Nanobody edits against an ABM domain-containing protein

The target is an ABM domain-containing protein from Acidimicrobiales.

Target sequence: MDVSTIAIATFRCSPEGRSALTDFLSGEEGLSVTRAYEGAIRIETLLSNDSDDVILYEEWESVEHHQAYLGWRVETGLADFMSSNGIEFEISYHELSSI

Starting nanobody, numbered sequentially rather than by an antibody scheme: QVQLVESGGGSVQAGGSLRLSCAASGSTLLAYTIGWFRQAPGKEREGVAALAVILGETYYADSVKGRFTVSLDNAKNTVYLQMNSLKPEDTALYYCAAYRFGPGDYLSPEEYDYWGQGTQVTVSA

This is the structural model for those sequences.
Amino acid sequence: MDVSTIAIATFRCSPEGRSALTDFLSGEEGLSVTRAYEGAIRIETLLSNDSDDVILYEEWESVEHHQAYLGWRVETGLADFMSSNGIEFEISYHELSSI
Amino acid sequence: QVQLVESGGGSVQAGGSLRLSCAASGSTLLAYTIGWFRQAPGKEREGVAALAVILGETYYADSVKGRFTVSLDNAKNTVYLQMNSLKPEDTALYYCAAYRFGPGDYLSPEEYDYWGQGTQVTVSA
Repeated sequence: MDVSTIAIATFRCSPEGRSALTDFLSGEEGLSVTRAYEGAIRIETLLSNDSDDVILYEEWESVEHHQAYLGWRVETGLADFMSSNGIEFEISYHELSSI
Repeated sequence: QVQLVESGGGSVQAGGSLRLSCAASGSTLLAYTIGWFRQAPGKEREGVAALAVILGETYYADSVKGRFTVSLDNAKNTVYLQMNSLKPEDTALYYCAAYRFGPGDYLSPEEYDYWGQGTQVTVSA
């Protein structure tokens, strides 16, 4: 399959949760690790203008690559981190279009 | 460690509905895949439905598609199984189970590490 997948990860935060999340994402165990993970192609961070949401635009070689990565993050504490900081999480997968 | 307690079982006539609850404690369900399983007398335990909580993705056995629905109440740390259009063949002991999110066959009981005690569902003709 020649088409990569786009994962849109939305973190719905309080101001305090957003601060904790952005500290994590910018740190040594954050997005630098994500960008080096098997199957990661391109990761962009979007900070919402009208809320404390943080949105990640993530291009991966496949859904399976992203889910392996997400499984690793859950195993290493992501779910507990989000719960402790009151962060709600959503993920959706999309096909990148040539349009 | 997560602990799971099912409730909501009972007796109902064919065509009726029941809602099962799986209340979790000790850990957030966000880290888990939650499965519903059932076992009728003389049969093997079979997967009915599952929810990969962090993904928001649901899975159903062919025999229950369109009739059963899995949902989550995150504030109550509880997963529900809404069972509609019940048939006598749905009669079984129903279990809620969990394993930490990862790869695997979501309807295979061998993937699951934590199990509730079960709640009986009986559907009369």

All structures and binding effects here are model predictions, and none is an experimental finding.

The first mutant combines I54F in CDR2 with F101D in CDR3, and predicted affinity falls sharply. In the starting design, binder I54 rests against the target's L70 and F89, and binder F101 against its L70 and G71. The mutant has no reliable pose. Burying an aspartate on this nonpolar surface would probably be costly, and a ring at 54 may be too bulky, but the two effects cannot be separated. The starting design remains the incumbent.

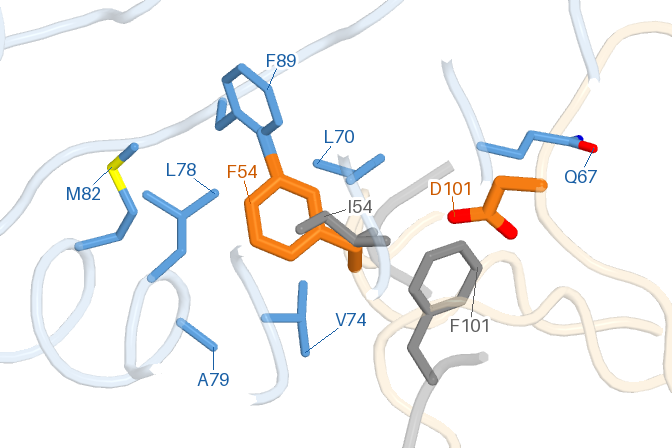
I54F and F101D near target L70, V74, M82 and F89, with old side chains in gray, new ones in orange and target residues in blue. Dashes in these pictures mark polar contacts in a single prediction; the description keeps to bonds found in a majority of the models.

E57Q with R100L gives a predicted gain. Binder position 57, in CDR2, makes no steady contact with either side chain. In CDR3, R100 donates a hydrogen bond to the backbone of target V74, whereas L100 lies against V74 and E75 on that helix. Binder P103 also settles onto target A68. Nonpolar contact may suit this spot better than an exposed hydrogen bond, although removing the charge at 57 could also help with an acidic target. This mutant becomes the incumbent.

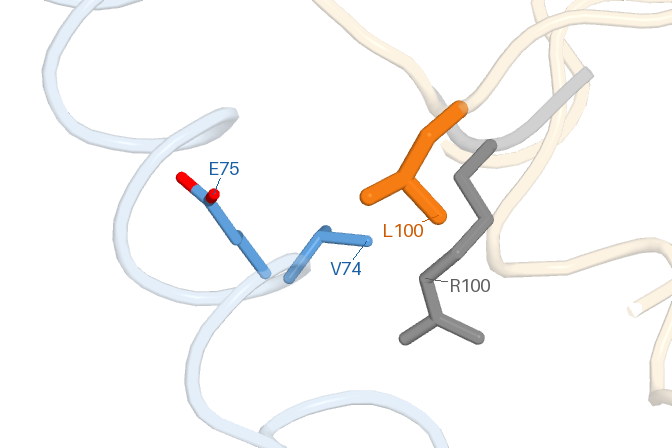
R100L beside target V74 and E75.

The CDR2 pair I54V and L55Q is predicted to destabilize the complex severely. Binder I54 meets target L70 and F89, and binder L55 meets the strand residue I91, but the mutant cannot be placed with confidence. Valine is shorter and glutamine more polar, so both plausibly weaken the cover over this hydrophobic patch. Neither edit is kept.

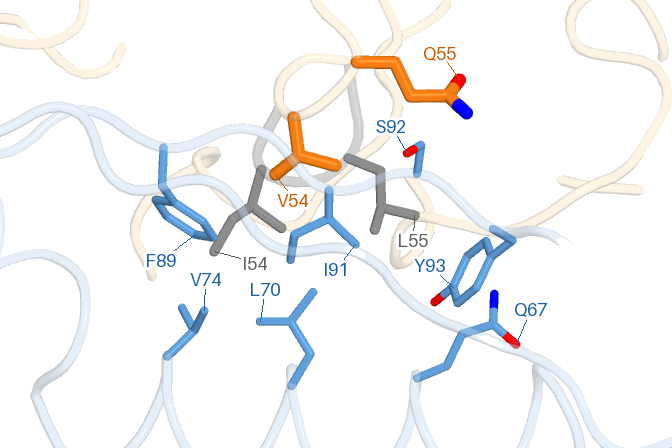
I54V and L55Q among target residues including L70, F89 and I91.

With F101Y and Y106L, both in CDR3, predicted affinity drops steeply. The incumbent's F101 sits against target Q67, L70 and G71, while its Y106 only grazes Q67. No dependable pose emerges for the mutant. Tyrosine adds just a hydroxyl at 101, which might find neither room nor a partner, but losing the ring at 106 could matter too.

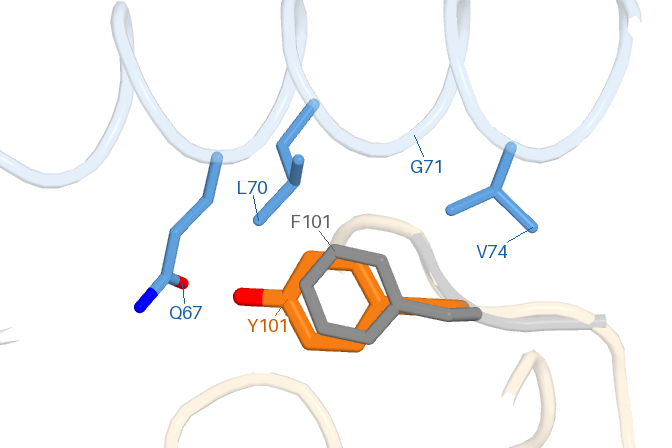
F101Y laid onto the earlier design's pose, with target Q67, L70, G71 and V74.

L100I together with P103M brings a predicted loss. In the incumbent, L100 contacts target V74 and E75 and P103 contacts target A68; the mutant's placement is uncertain. Both new residues are nonpolar, so shape is the likelier issue. Isoleucine branches close to the backbone, and methionine removes the proline ring that may hold CDR3 in position.

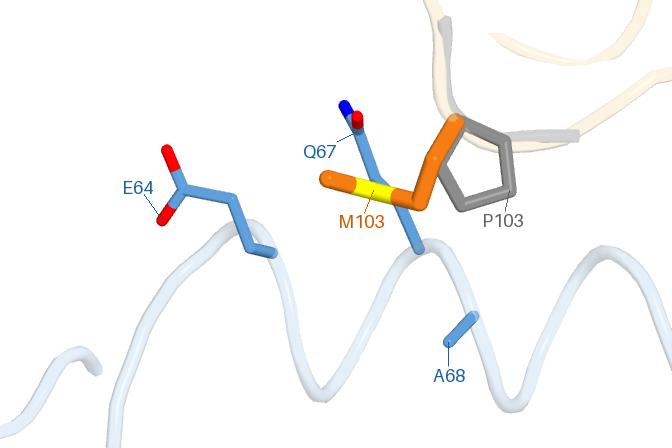
P103M near target E64, Q67 and A68.

Predicted affinity decreases for T28K with L100D. In CDR1, binder T28 brushes target A79 and D80, and K28 only brushes D80, so the opposite charges form no evident salt bridge. Binder D100 loses the leucine's hold on target V74 and E75. A short acidic side chain seems poorly matched to a valine and a glutamate, though the lysine's share of the loss is unknown.

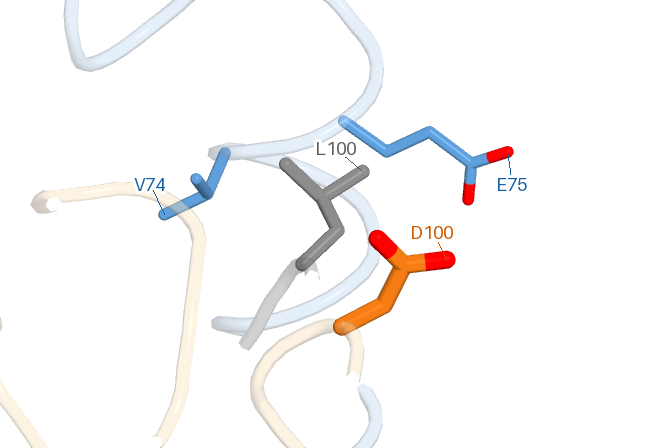
L100D next to target V74 and E75.

The mutant carrying F101W and Y106R shows a large predicted loss. It has no trustworthy pose to compare with the incumbent, where F101 lies over target Q67, L70 and G71 and Y106 lightly touches Q67. Tryptophan may be too large for the phenylalanine's site, but once again binder position 106 changes at the same time.

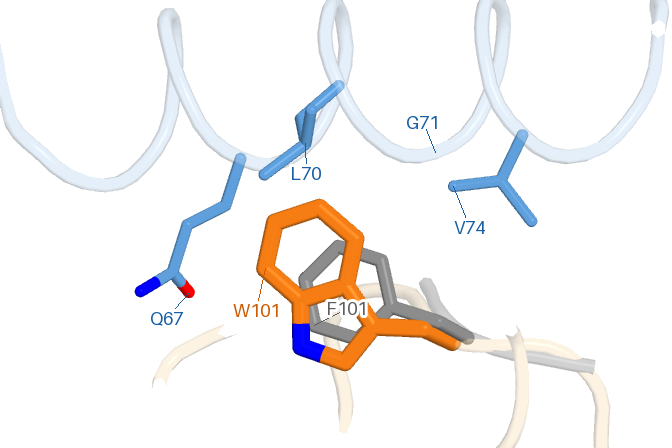
F101W superimposed on the earlier design's pose, beside target Q67, L70, G71 and V74.

A31G, alone in CDR1, is predicted to stabilize the complex. Alanine and glycine both make only glancing contact with target V74 and A79. The difference appears next door, where binder L30 regains a contact with target M82 that the starting design also has. Removing the methyl group may give the loop the room or backbone freedom to seat L30. The mutant takes over as incumbent.

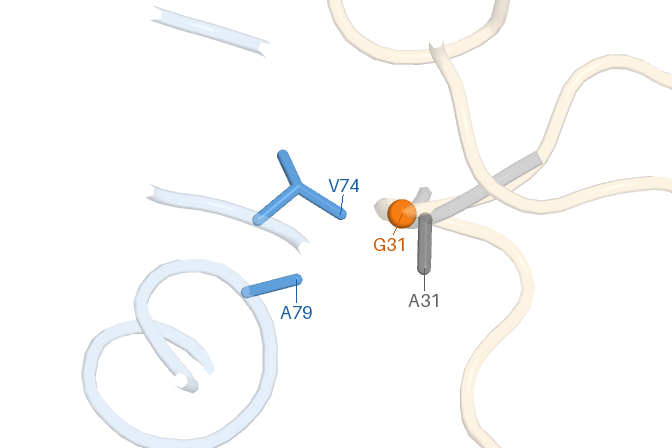
A31G close to target V74 and A79.

For I54R with L55Y, predicted affinity falls a long way. Binder I54 covers target L70 and F89, while binder L55 now only skims target Q67, L70, I91 and Y93. The mutant yields no credible pose. Arginine would bring a charge into a hydrophobic site, and tyrosine adds bulk beside it. All the paired changes tried at 54 so far do badly, which hints that isoleucine fits well.

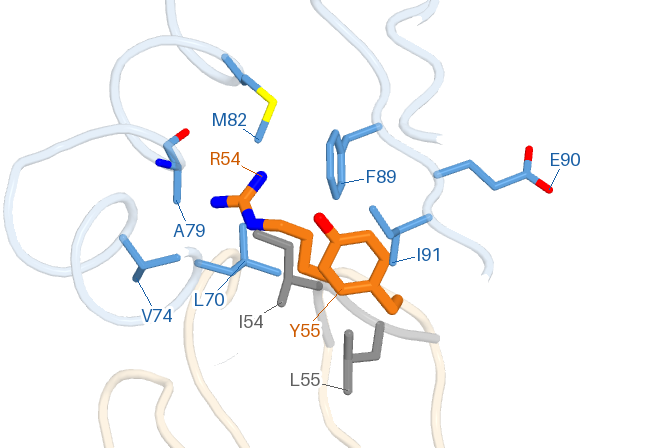
I54R and L55Y laid onto the earlier design's pose, near target L70, F89 and I91.

T33V with G102W produces a large predicted gain. Binder position 33, in CDR1, has no steady target contact before or after. G102 has none either, but W102 lies against target G71 and W72. A glycine leaves an open patch on a helix, which a broad indole ring can plausibly cover while reaching the neighbouring tryptophan. Around it, binder L55 and P103 gain contact with target Q67, and binder F101 trades Q67 for V74. The contacts point to W102, although an indirect contribution from V33 cannot be excluded. Both edits enter the incumbent.

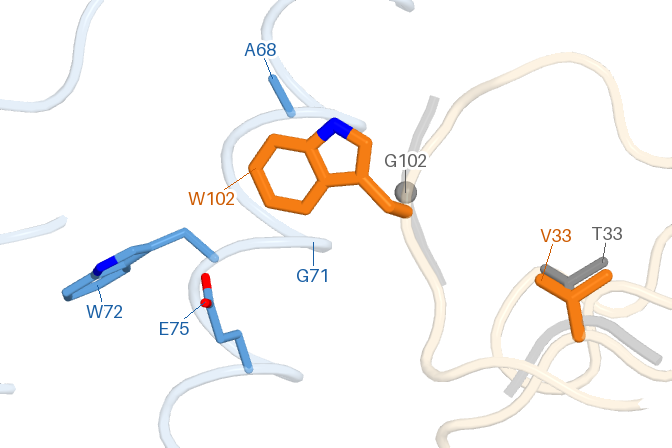
G102W and T33V, with target A68, G71, W72 and E75.

Combining W102I and P103A lowers predicted affinity substantially. Binder I102 keeps no steady contact where tryptophan covers target G71 and W72. Binder A103 just reaches target Q67, whereas proline rests on both Q67 and A68. The smaller side chains appear to leave this stretch of helix uncovered, so nonpolar character alone seems insufficient.

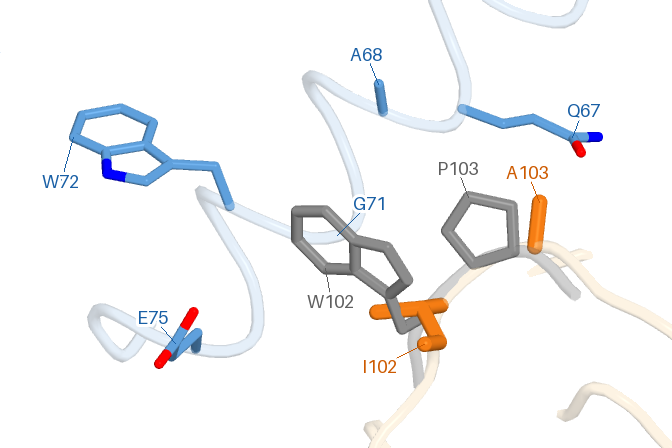
W102I and P103A facing target Q67, A68, G71 and W72.

G31S with L100R is predicted to destabilize the complex strongly. Binder S31 grazes target V74 and A79 much as glycine does, and the restored R100 makes only faint contact with V74, where leucine sits snugly. CDR1 also loosens, with binder T28 leaving target S83 and binder L30 leaving M82. The result fits a preference for glycine at 31 and leucine at 100, without showing which matters more.

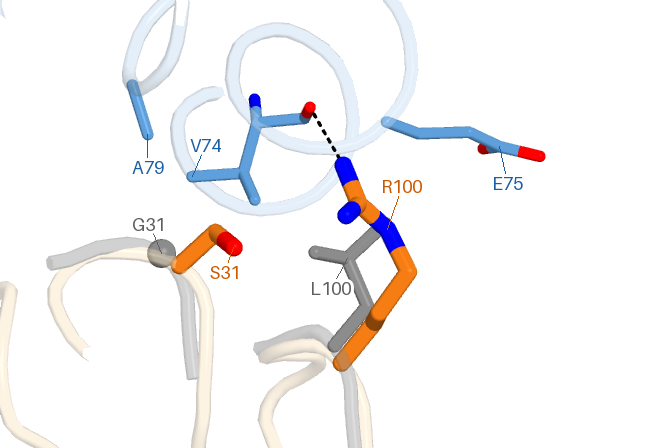
L100R and G31S near target V74, E75 and A79.

On its own, Y106D causes a predicted loss. The binder's light touch on target Q67 from this position disappears, as does the contact between binder L55 and Q67. So marginal a direct contact does not fully explain the result. The tyrosine may help support the binding loops, which would also fit the losses in the earlier mutants that replace it.

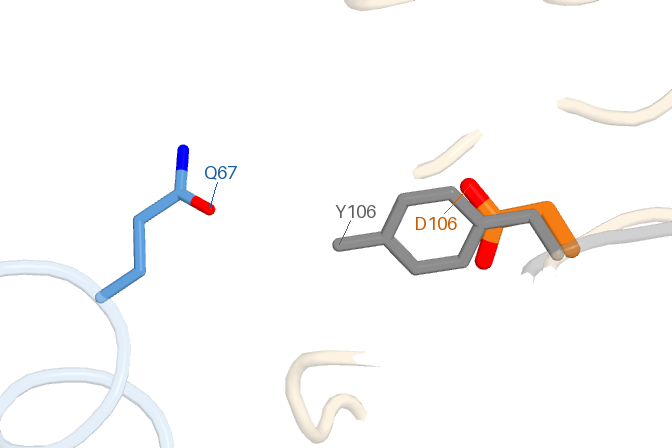
Y106D and target Q67.

Predicted affinity decreases sharply with L55D and F101I. In the incumbent, L55 leans on target Q67, and F101 spans target L70, G71 and V74. The mutant has no well-defined pose. Either a charge at the edge of the hydrophobic patch or the loss of a flat ring at its centre could be responsible.

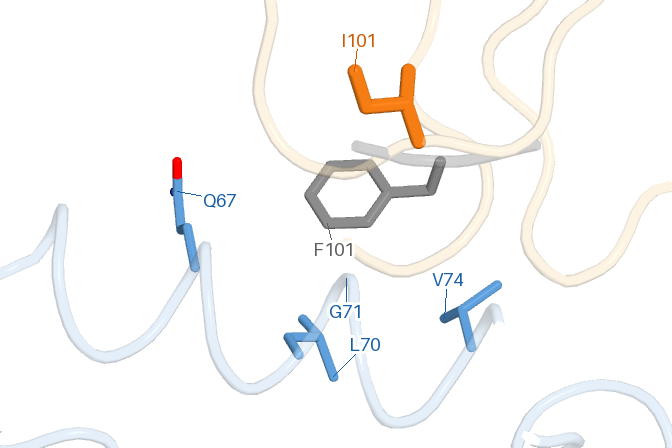
F101I placed on the earlier design's pose, with target Q67, L70, G71 and V74.

Reverting two positions with G31A and W102G gives a large predicted loss. Binder A31 still only skims target V74 and A79, while binder G102 gives up the tryptophan's close fit and merely brushes target Q67 and G71. Binder T28 and L30 lose target S83 and M82, binder L55 shifts from target Q67 to I91, and binder F101 regains Q67. Since V33 is still present, it evidently cannot make up for the two reversions.

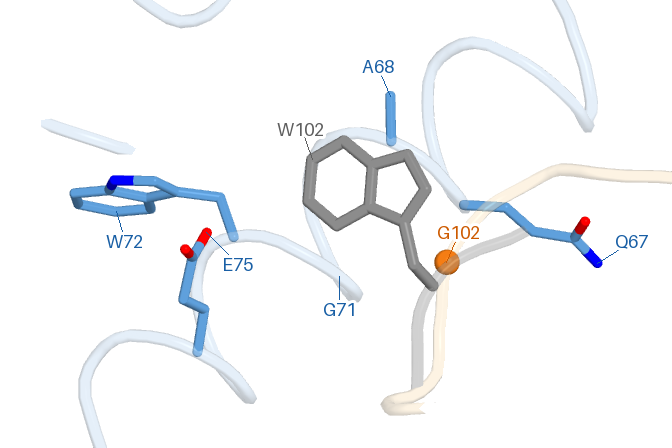
W102G beside target Q67, A68, G71, W72 and E75.

With the single edit F101L, predicted affinity falls steeply. Leucine keeps the contact with target L70 but loses G71 and V74. Binder L100 picks up target E75, and binder T28 loses target S83. This mutant isolates position 101, and it suggests that the flat phenyl ring spans the helix in a way a branched side chain cannot. The paired mutants with aspartate, tyrosine, tryptophan and isoleucine are consistent with a close fit here.

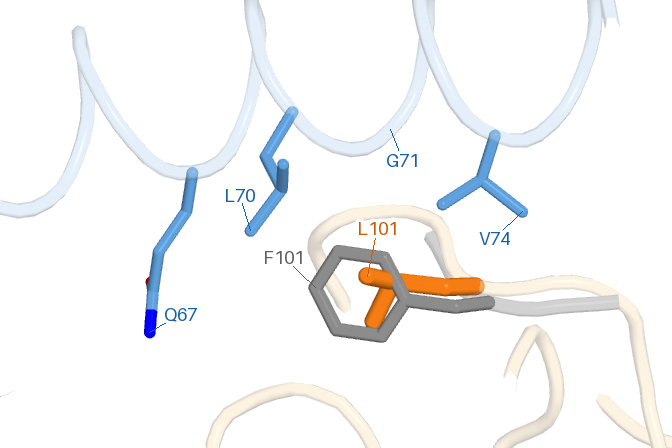
F101L against target Q67, L70, G71 and V74.

G31D with Y106A results in a large predicted loss. The incumbent's G31 lies just off target V74 and A79, and its Y106 just off Q67; the mutant cannot be positioned reliably. Aspartate adds bulk and charge where even alanine is disfavored, and alanine at 106 removes a ring that seems useful, so both edits may contribute.

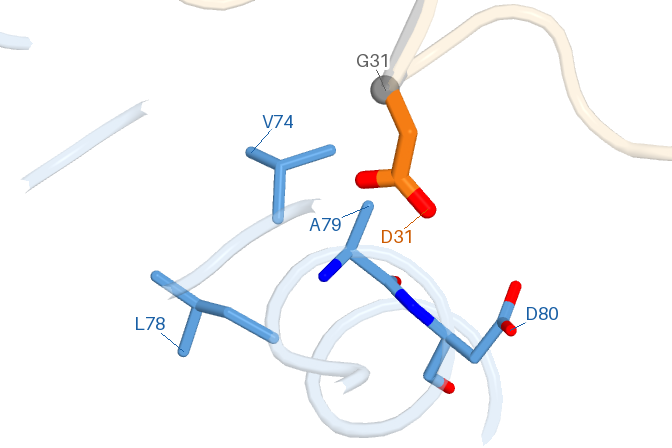
G31D overlaid on the earlier design's pose, near target V74, L78, A79 and D80.

The best design overall is the incumbent formed by the T33V and G102W mutant. It carries A31G, T33V, E57Q, R100L and G102W, has a confidently modelled interface, and shows a large predicted gain in affinity over the start.

Final nanobody: QVQLVESGGGSVQAGGSLRLSCAASGSTLLGYVIGWFRQAPGKEREGVAALAVILGQTYYADSVKGRFTVSLDNAKNTVYLQMNSLKPEDTALYYCAAYLFWPGDYLSPEEYDYWGQGTQVTVSA

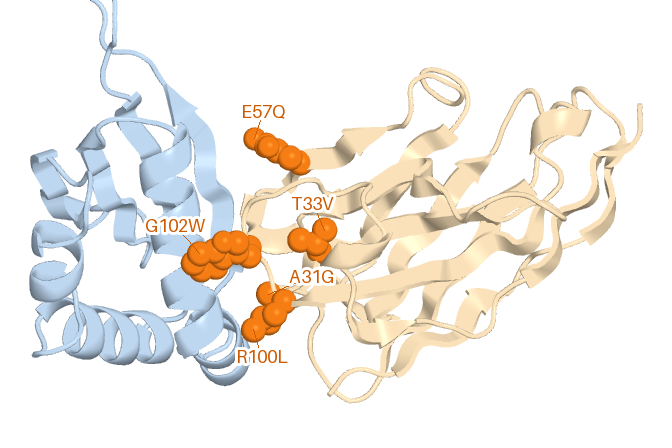
The whole final complex, with the target in pale blue, the binder in pale orange and the side chains that differ from the start as orange spheres.

The predictions favor a binder that covers the target's helical surface and adjoining strand with closely fitted, mostly nonpolar side chains. CDR3 carries much of the interface: leucine at 100 on target V74, phenylalanine at 101 across L70, G71 and V74, tryptophan at 102 over G71 and W72, and proline at 103 on Q67 and A68. In CDR2, I54 meets target L70 and F89, and L55 meets target Q67. In CDR1, L30 rests on target A79 and M82 and T28 on target S83, apparently helped by glycine at binder position 31. Binder Y106 is worth keeping despite its light contact, while the value of V33 and Q57 is unresolved.

The predictions disfavor adding a side chain at binder position 31, replacing the rings at 101, 102, 103 or 106, and putting charged residues at 54, 55, 100 or 101. Much of that evidence comes from paired edits, and it is firmest for G31, F101 and Y106, each of which is tested alone.